# Mutating a nanobody against bacterioferritin

A lone phenylalanine, set in a helix near leucine and valine side chains, marks this site on bacterioferritin, an iron-storage protein from Pseudomonadota. Helices and an adjoining loop make up the surface, and the binder is a 122-residue nanobody.

Target: MKYVQKTIEFLQLVATNLTANALNHKTMSKIFATQGFGKLADKYAEHATEEFGFVERFQDRILDLDGEIRQEAIPARVVCSDIEDYLAYDLQQSVEGLPIIEEVINAGYLDLTSYDLMKEYYKDEEEDLNWTKSQIDLIKAIGKPNYLTTVL

Starting nanobody: QVQLQESGGGLVQAGGSLRLSCAKSGRNYWVQYMGWFRQAPGKEREFVAAISIDGRSTNYADSVKGRFTILRDKGMNTAYLQMNSLEPEDTAVYYCAAMNLRLGDDDELNFWGQGTQVTVSS

Modelled complex:
Amino acid sequence: MKYVQKTIEFLQLVATNLTANALNHKTMSKIFATQGFGKLADKYAEHATEEFGFVERFQDRILDLDGEIRQEAIPARVVCSDIEDYLAYDLQQSVEGLPIIEEVINAGYLDLTSYDLMKEYYKDEEEDLNWTKSQIDLIKAIGKPNYLTTVL
Amino acid sequence: QVQLQESGGGLVQAGGSLRLSCAKSGRNYWVQYMGWFRQAPGKEREFVAAISIDGRSTNYADSVKGRFTILRDKGMNTAYLQMNSLEPEDTAVYYCAAMNLRLGDDDELNFWGQGTQVTVSS
């Protein structure tokens, strides 16, 4: 495959960023649970589990392409107690990441199996972005105290 | 938004040295490398050197190996290109890049500075 090394490097880039995001979501799940917002905690725990699942699939794909997996430096993510602040932060991460994934999907160098994997991941991330945005919009529509009753 | 500002370009005689600096502001977690490209008149922009955010991995174009050294400060906010044994063929506009991939491809995902001119006279 003409672009195998570029594919391996991209898979590693996504795995690294997704690992950091998954850990951040898991951390926030614990914080929201302690605050009494059980549904919110469950949602972020599910996100983290799903995201770690994708990390494993990216790593398996790297190995299938005869690449080497790396553990790279992971920049600290934001930890904060305010759900409205966190939703905005989380939304911004998706806004930064999805165009990168889309560009690579459209670049034409991914082999068929890697292409299908990245499309599946893109779809899942877009669903997460839409969910985050819907929560922000709900806060705007009904106010923060009312919103918080919906995520107990 | 990632923003890059180069400095340190100028005129130098063949055999001389220059040190370029690039200050990065803003944060994007998808940026894993900083590096340098150059573009001579009438030529395509070409990769020169890259360094990872932790400073432990470097990559150089064959044409500059042994003459150029890429360095970074703590936290990867500033990258430096030490250029020694300069030749007239090194004359180009040098662009700082913030990059996603370590392979040093000139692709659409890179963030770019405005460039700084390096001129090597014989």
């Amino acid at each position: 495959m003409k672009y195998v090394q570029k594919t391996i490097e991209f898979l590693q880039l996504v795995a690294t960023n997704l690992t950091a995001n998954a850990l951040n979501h898991k951390t926030m799940s614990k914080i929201f649970a302690t605050q009494g917002f059980g549904k919110l905690a469950d949602k972020y725990a599910e996100h983290a589990t799903e995201e770690f699942g994708f990390v494993e699939r990216f790593q398996d794909r790297i190995l299938d392409l005869d690449g080497e997996i790396r553990q790279e430096a992971i920049p600290a993510r934001v930890v904060c107690s305010d759900i409205e602040d966190y939703l905005a932060y989380d939304l911004q991460q998706s806004v930064e990441g999805l165009p990168i994934i889309e560009e690579v999907i459209n670049a034409g160098y991914l082999d068929l199996t890697s292409y299908d994997l990245m499309k599946e991941y893109y779809k899942d991330e877009e669903e997460d972005l839409n969910w985050t945005k819907s929560q922000i919009d709900l806060i705007k529509a009904i106010g923060k105290p009312n919103y918080l009753t919906t995520v107990l | 938004q990632v923003q890059l500002q180069e400095s340190g370009g100028g005129l130098v005689q063949a055999g001389g040295s220059l040190r370029l600096s690039c200050a990065k502001s803003g944060r994007n977690y998808w940026v894993q490398y900083m590096g340098w490209f150059r573009q001579a008149p009438g030529k395509e922009r070409e990769f020169v050197a890259a360094i990872s955010i932790d400073g432990r991995s470097t990559n150089y174009a064959d044409s500059v190996k042994g003459r150029f050294t890429i360095l970074r400060d703590k936290g990867m906010n500033t990258a430096y290109l030490q250029m020694n044994s300069l030749e007239p063929e090194d004359t180009a506009v040098y662009y700082c890049a913030a990059m996603n991939l370590r392979l040093g491809d000139d692709d659409e995902l890179n963030f770019w500075g405005q460039g700084t001119q390096v001129t090597v006279s014989s």

All structures and binding effects here are computed, and none has been measured. Numbering runs sequentially along each chain, without an antibody scheme. Each step mutates the working design, the best nanobody so far, and is compared with it. The starting nanobody has no reliably modelled position on the target.

## Step 1: Gln32→Leu

Gln32, in CDR1, has no assignable contacts. Per the model, binding after Gln32→Leu moves neither up nor down appreciably. The leucine meets target Leu13, a natural nonpolar partner, but apparently this is not enough. The working design is unchanged.

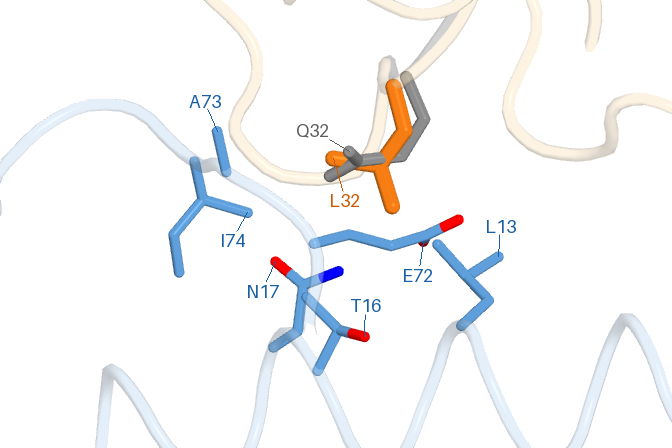
Gln32→Leu near target Leu13 and Ile74, with the old side chain gray, the new one orange and target residues blue. Here and below, any dashes link polar atoms that lie close in one sampled model; the text counts only contacts that most of the models share.

## Step 2: Ile53→Thr and Arg102→Pro

Neither Ile53 in CDR2 nor Arg102 in CDR3 has a known partner. The pair yields a binder predicted to grip the target about as firmly as before. Its placement remains uncertain, and both mutations are dropped.

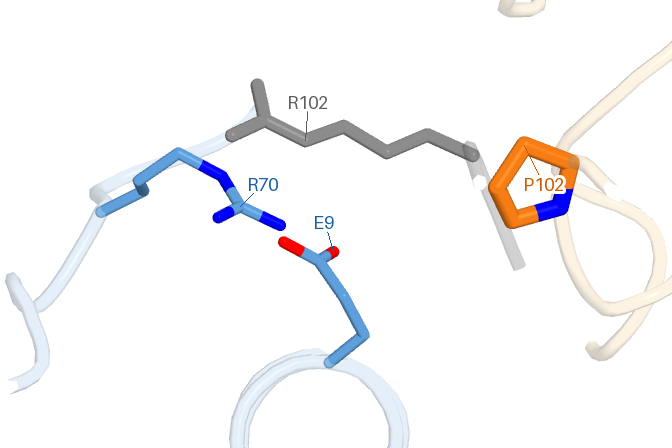
Arg102→Pro with target Glu9 and Arg70.

## Step 3: Leu103→Ile and Leu109→Asp

These CDR3 leucines also lack defined contacts. With both mutated, the complex is expected to form less readily. Losing a nonpolar side chain at 109 could matter, but no dependable pose supports that idea. Neither is kept.

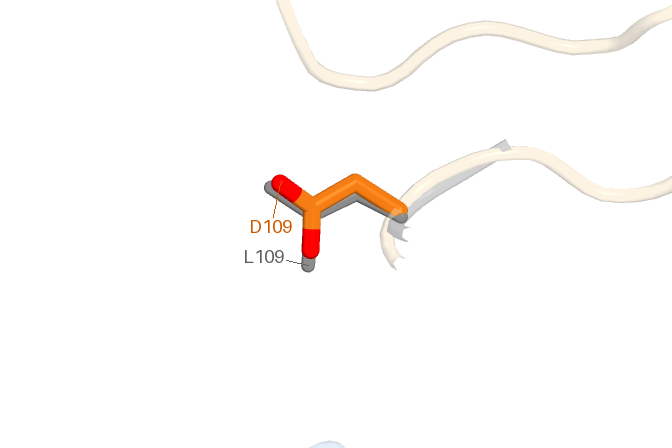
Leu109→Asp, with the old binder laid onto the new pose and no target residue close enough to draw.

## Step 4: Arg27→Gly

Arg27 is a CDR1 residue with no established partner. Without its side chain, modelled binding stays about level. The pose is still unresolved, and the arginine stays.

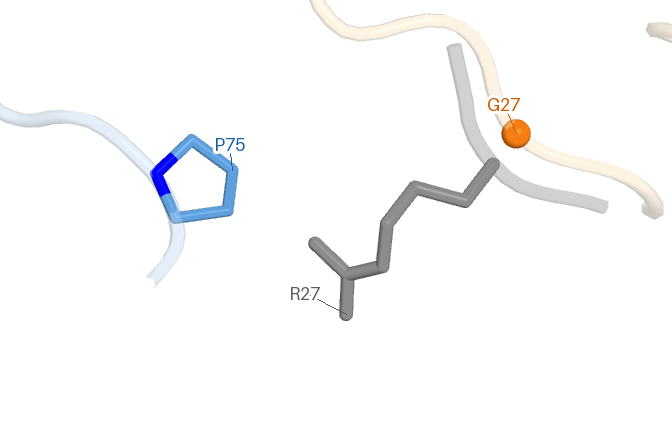
Arg27→Gly with target Pro75.

## Step 5: Arg102→Gln

This mutation neutralizes Arg102, whose contacts are still undefined. The predicted grip is much the same. The variant cannot be placed with confidence either, and is set aside.

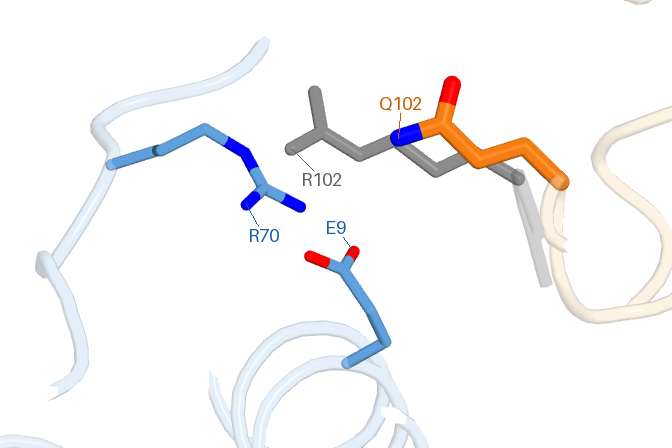
Arg102→Gln with target Glu9 and Arg70.

## Step 6: Asn100→Asp

Asn100, in CDR3, has no assigned contacts, and aspartate adds charge at similar size. The complex is predicted to form less readily. There are no trustworthy contacts to explain why, and the asparagine stays.

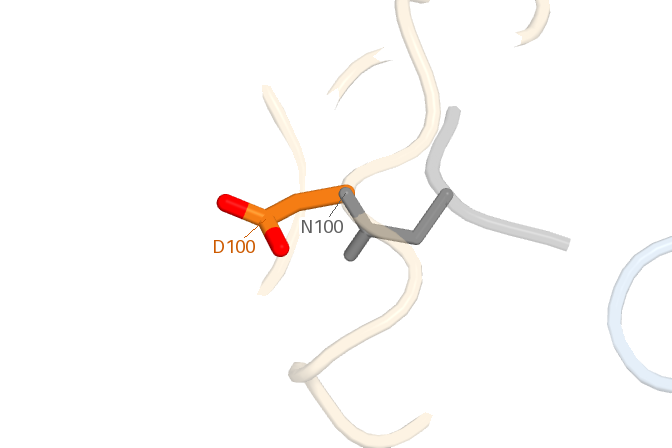
Asn100→Asp, with the old binder laid onto the new pose and no target residue within drawing range.

## Step 7: Asp54→Val

Asp54, in CDR2, likewise has no known partner. Per the model, binding after Asp54→Val moves upward. The nanobody now has a defined pose, with Val54 against target Ala73. This nonpolar spot on the loop probably suits valine better than a carboxylate, which is costly to strip of water. Val54 joins the working design.

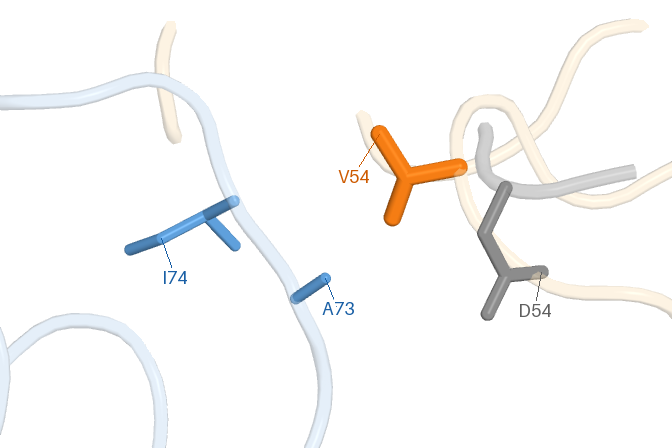
Asp54→Val with target Ala73 and Ile74.

## Step 8: Tyr33→Trp and Asp105→Tyr

Tyr33 in CDR1 grazes target Arg70 and Glu72, while Asp105 in CDR3 forms a salt bridge with target Lys6. Mutating both yields a binder predicted to grip more firmly.

Trp33 finds no lasting partner, but Tyr105 lies against target Lys6 and hydrogen-bonds to its backbone. Binder Leu101 gains target Phe10 and binder Arg102 gains target Arg70, while binder Leu103 leaves target Lys6. A ring along the lysine's hydrocarbon stem may be worth more than an exposed salt bridge, though neither mutation is tested alone. Both are carried forward.

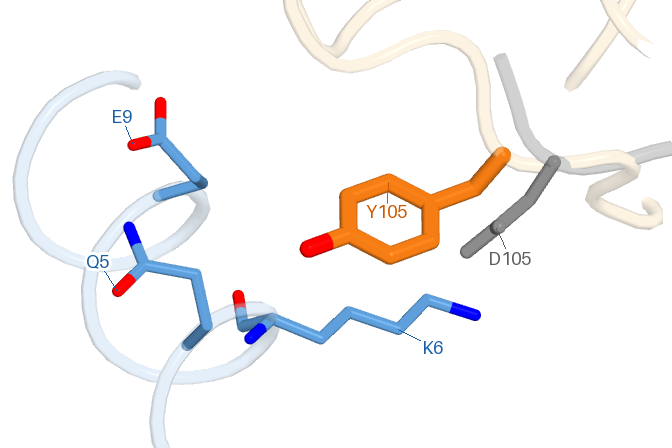
Asp105→Tyr with target Gln5, Lys6 and Glu9.

## Step 9: Gln32→Arg and Tyr105→Asp

Gln32 rests on target Leu13, and Tyr105 holds target Lys6. With these two mutations, the complex is expected to form less readily.

Arg32 keeps target Leu13 and hydrogen-bonds to the backbone of target Ala73, and Asp105 restores the salt bridge. However, binder Val54, Asn100 and Leu101 lose target Pro75, Leu13 and Phe10, respectively. The polar gains seem not to repay that lost packing, and the pair is discarded.

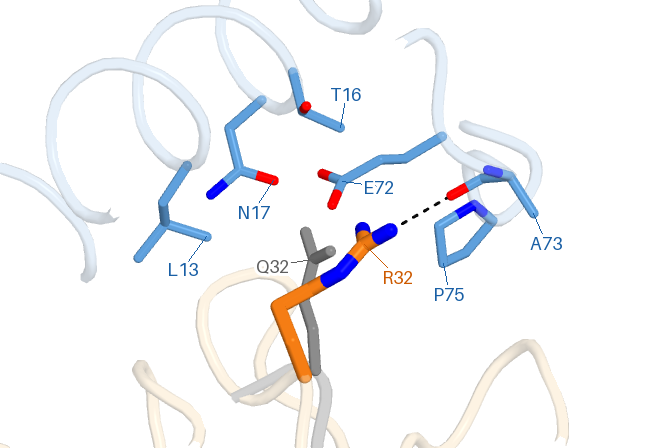
Gln32→Arg with target Leu13, Ala73 and Pro75.

## Step 10: Asp107→Asn

Asp107, in CDR3, forms a salt bridge with target Lys6. After the mutation, modelled binding moves downward and the pose becomes uncertain. Asparagine has nearly the same shape, so the missing charge is the likely cause. Asp107 stays.

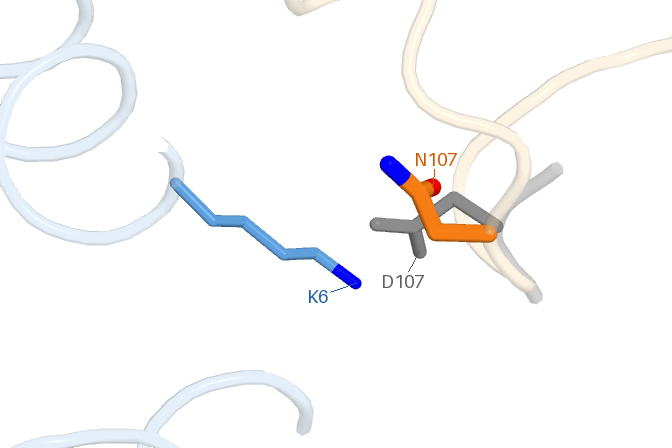
Asp107→Asn with target Lys6.

## Step 11: Gln32→Leu and Trp33→Tyr

Gln32 contacts target Leu13, whereas Trp33 has no consistent partner. The pair yields a binder with a firmer predicted grip.

Leu32 spans target Leu13 and Ile74, and the restored Tyr33 brushes target Glu72, although binder Leu101 loses target Phe10. Leucine made little difference in step 1, so it may help only once the nanobody is seated, or the tyrosine may be responsible. Both enter the working design.

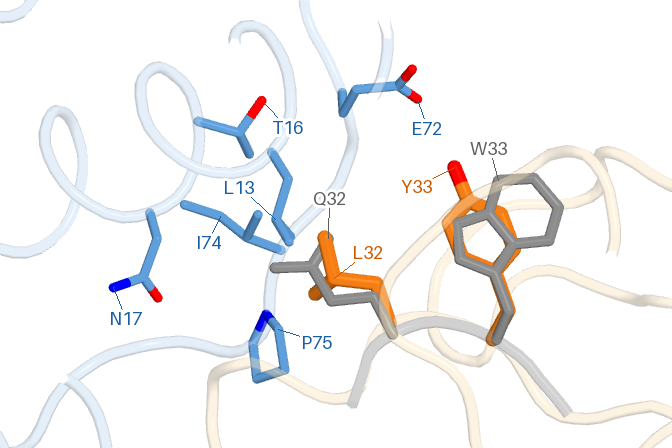
Gln32→Leu and Trp33→Tyr with target Leu13, Glu72 and Ile74.

## Step 12: Arg102→Tyr and Glu108→Gln

Arg102 salt-bridges target Glu9 and lies against the similarly charged target Arg70. Glu108, in CDR3, sits near another acid, target Glu103. With both neutralized, the complex is predicted to form less readily.

Gln108 rests on target Glu103, but Tyr102 only skims target Glu9 and Arg70. Binder Tyr29 loses target Pro75 and its hydrogen bond to target Tyr89. The lost salt bridge plausibly outweighs any relief from repulsion, and neither mutation is kept.

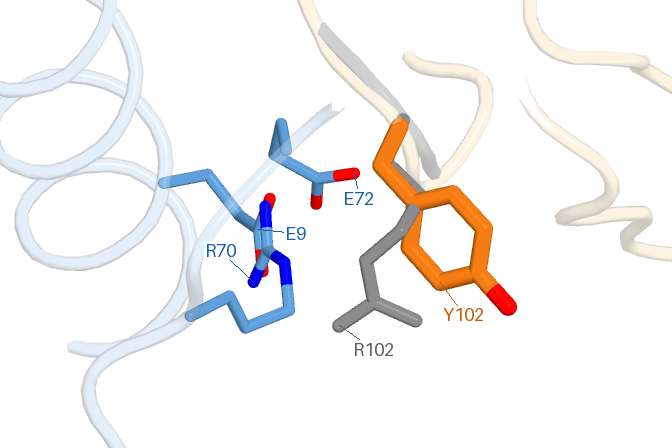
Arg102→Tyr with target Glu9, Arg70 and Glu72.

## Step 13: Leu101→Phe and Leu109→Phe

In CDR3, Leu101 nestles against target Lys6, Glu9 and Leu13, and Leu109 against target Ile100 and Glu103. Per the model, binding after these mutations falls sharply. No reliable pose survives, perhaps because one or both rings are too bulky for these helical surfaces. The leucines stay.

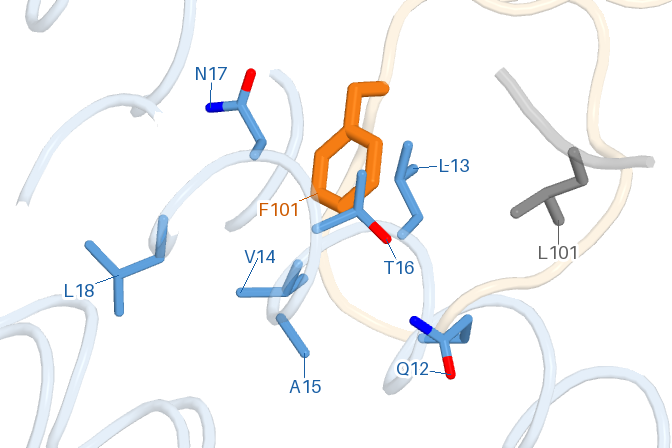
Leu101→Phe, with the variant laid onto the earlier design's pose, near target Leu13, Thr16 and Asn17.

## Step 14: Tyr33→Phe

Tyr33 makes only glancing contact with target Glu72. Removing its hydroxyl yields a binder predicted to grip less firmly. Phe33 has no persistent partner, and binder Tyr29 loses its hydrogen bond to target Tyr89. The hydroxyl may suit the charged surroundings, but such faint contact explains little. Tyr33 stays.

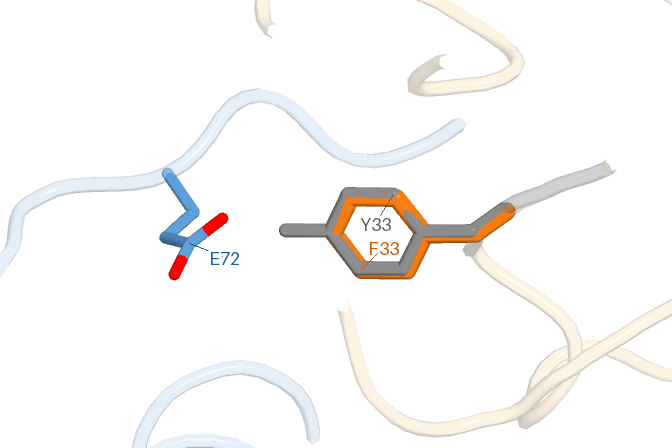
Tyr33→Phe with target Glu72.

## Step 15: Asn100→Leu

Asn100 lies against target Leu13. With leucine there, the complex is expected to form more readily. Binder Leu100 reaches both Leu13 and Ile100 of the target, and binder Leu101 regains target Phe10. Filling this nonpolar patch probably explains the gain, which comes even though binder Tyr29 loses its hydrogen bond to target Tyr89. Leu100 is carried forward.

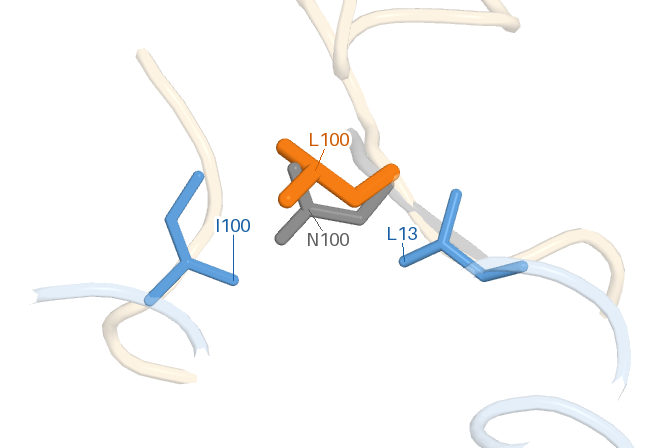
Asn100→Leu with target Leu13 and Ile100.

## Step 16: Leu100→Arg and Leu101→Asp

Leu100 covers target Leu13 and Ile100, while Leu101 touches target Lys6, Glu9, Phe10 and Leu13. After the double mutation, modelled binding drops steeply. The nanobody can no longer be placed reliably, probably because burying charges against this largely nonpolar patch is costly. Both mutations are dropped.

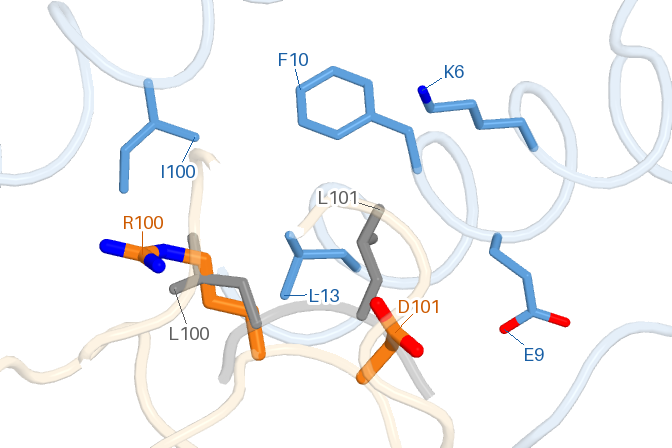
Leu100→Arg and Leu101→Asp with target Lys6, Glu9, Phe10, Leu13 and Ile100.

## Step 17: Leu100→Phe and Leu103→Ile

Leu100 bridges target Leu13 and Ile100, and Leu103 rests on target Gln5 and Glu9. The pair yields a binder predicted to grip far less firmly.

Ile103 keeps the same partners, but Phe100 loses target Leu13, and binder Leu101 loses target Phe10. In CDR1, Asn28, Tyr29 and Trp30 gain contact with target Glu96, while Tyr29 leaves target Pro75 and Arg77. The ring may shift the nanobody out of register, although Ile103, also present in step 3, could contribute. Neither is kept.

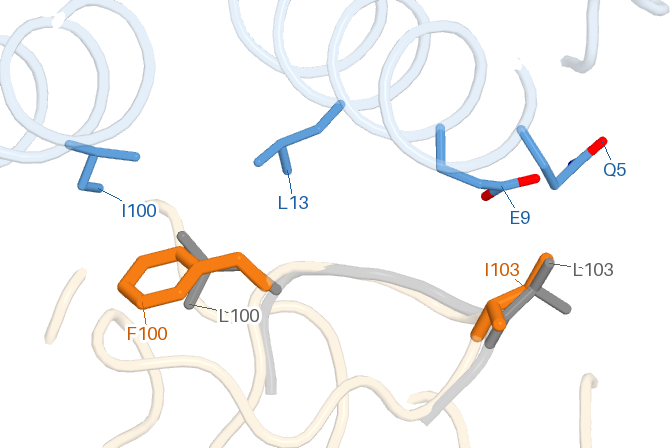
Leu100→Phe and Leu103→Ile with target Gln5, Glu9, Leu13 and Ile100.

## The resulting design

The best design is the one from step 15, carrying Gln32→Leu, Asp54→Val, Asn100→Leu and Asp105→Tyr. Its predicted binding is far better than the starting nanobody's, with moderate confidence in the interface.

Final nanobody: QVQLQESGGGLVQAGGSLRLSCAKSGRNYWVLYMGWFRQAPGKEREFVAAISIVGRSTNYADSVKGRFTILRDKGMNTAYLQMNSLEPEDTAVYYCAAMLLRLGYDDELNFWGQGTQVTVSS

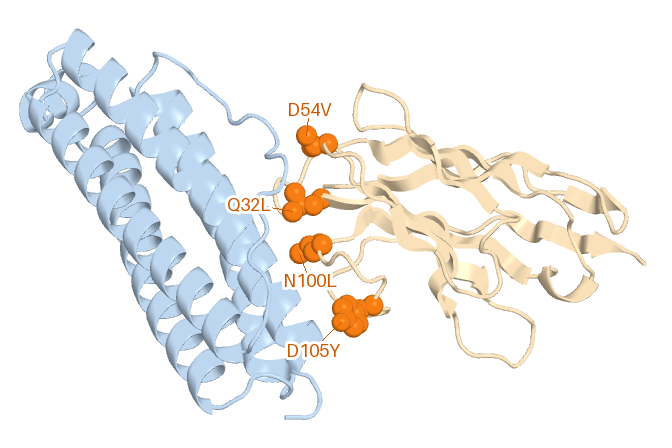
The final complex, with the target pale blue, the binder pale orange and side chains that differ from the start as orange spheres.

## What this target wants

The predictions favor nonpolar coverage of target Phe10, Leu13 and Ile100, supplied by binder leucines at 32, 100, 101 and 109. Binder Trp30, never mutated, also lies across target Leu13, Val14, Ile100 and Ile101. At the target's loop, a small nonpolar residue such as binder Val54 suits Ala73 and Pro75, while binder Tyr29 covers Pro75, Arg77 and nearby helical Tyr89.

Around this core, the predictions favor an acid at binder 107 for target Lys6, and tyrosine over phenylalanine at binder 33. With less direct support, they favor binder Tyr105 along target Lys6, binder Arg102 facing target Glu9, and binder Leu103 against target Gln5 and Glu9.

They disfavor neutralizing binder Asp107, and placing charges or phenylalanine rings at binder 100, 101 and 109, though most of those were tested only in pairs. Across this site, modelled binding appears to benefit most from nonpolar side chains of the right size.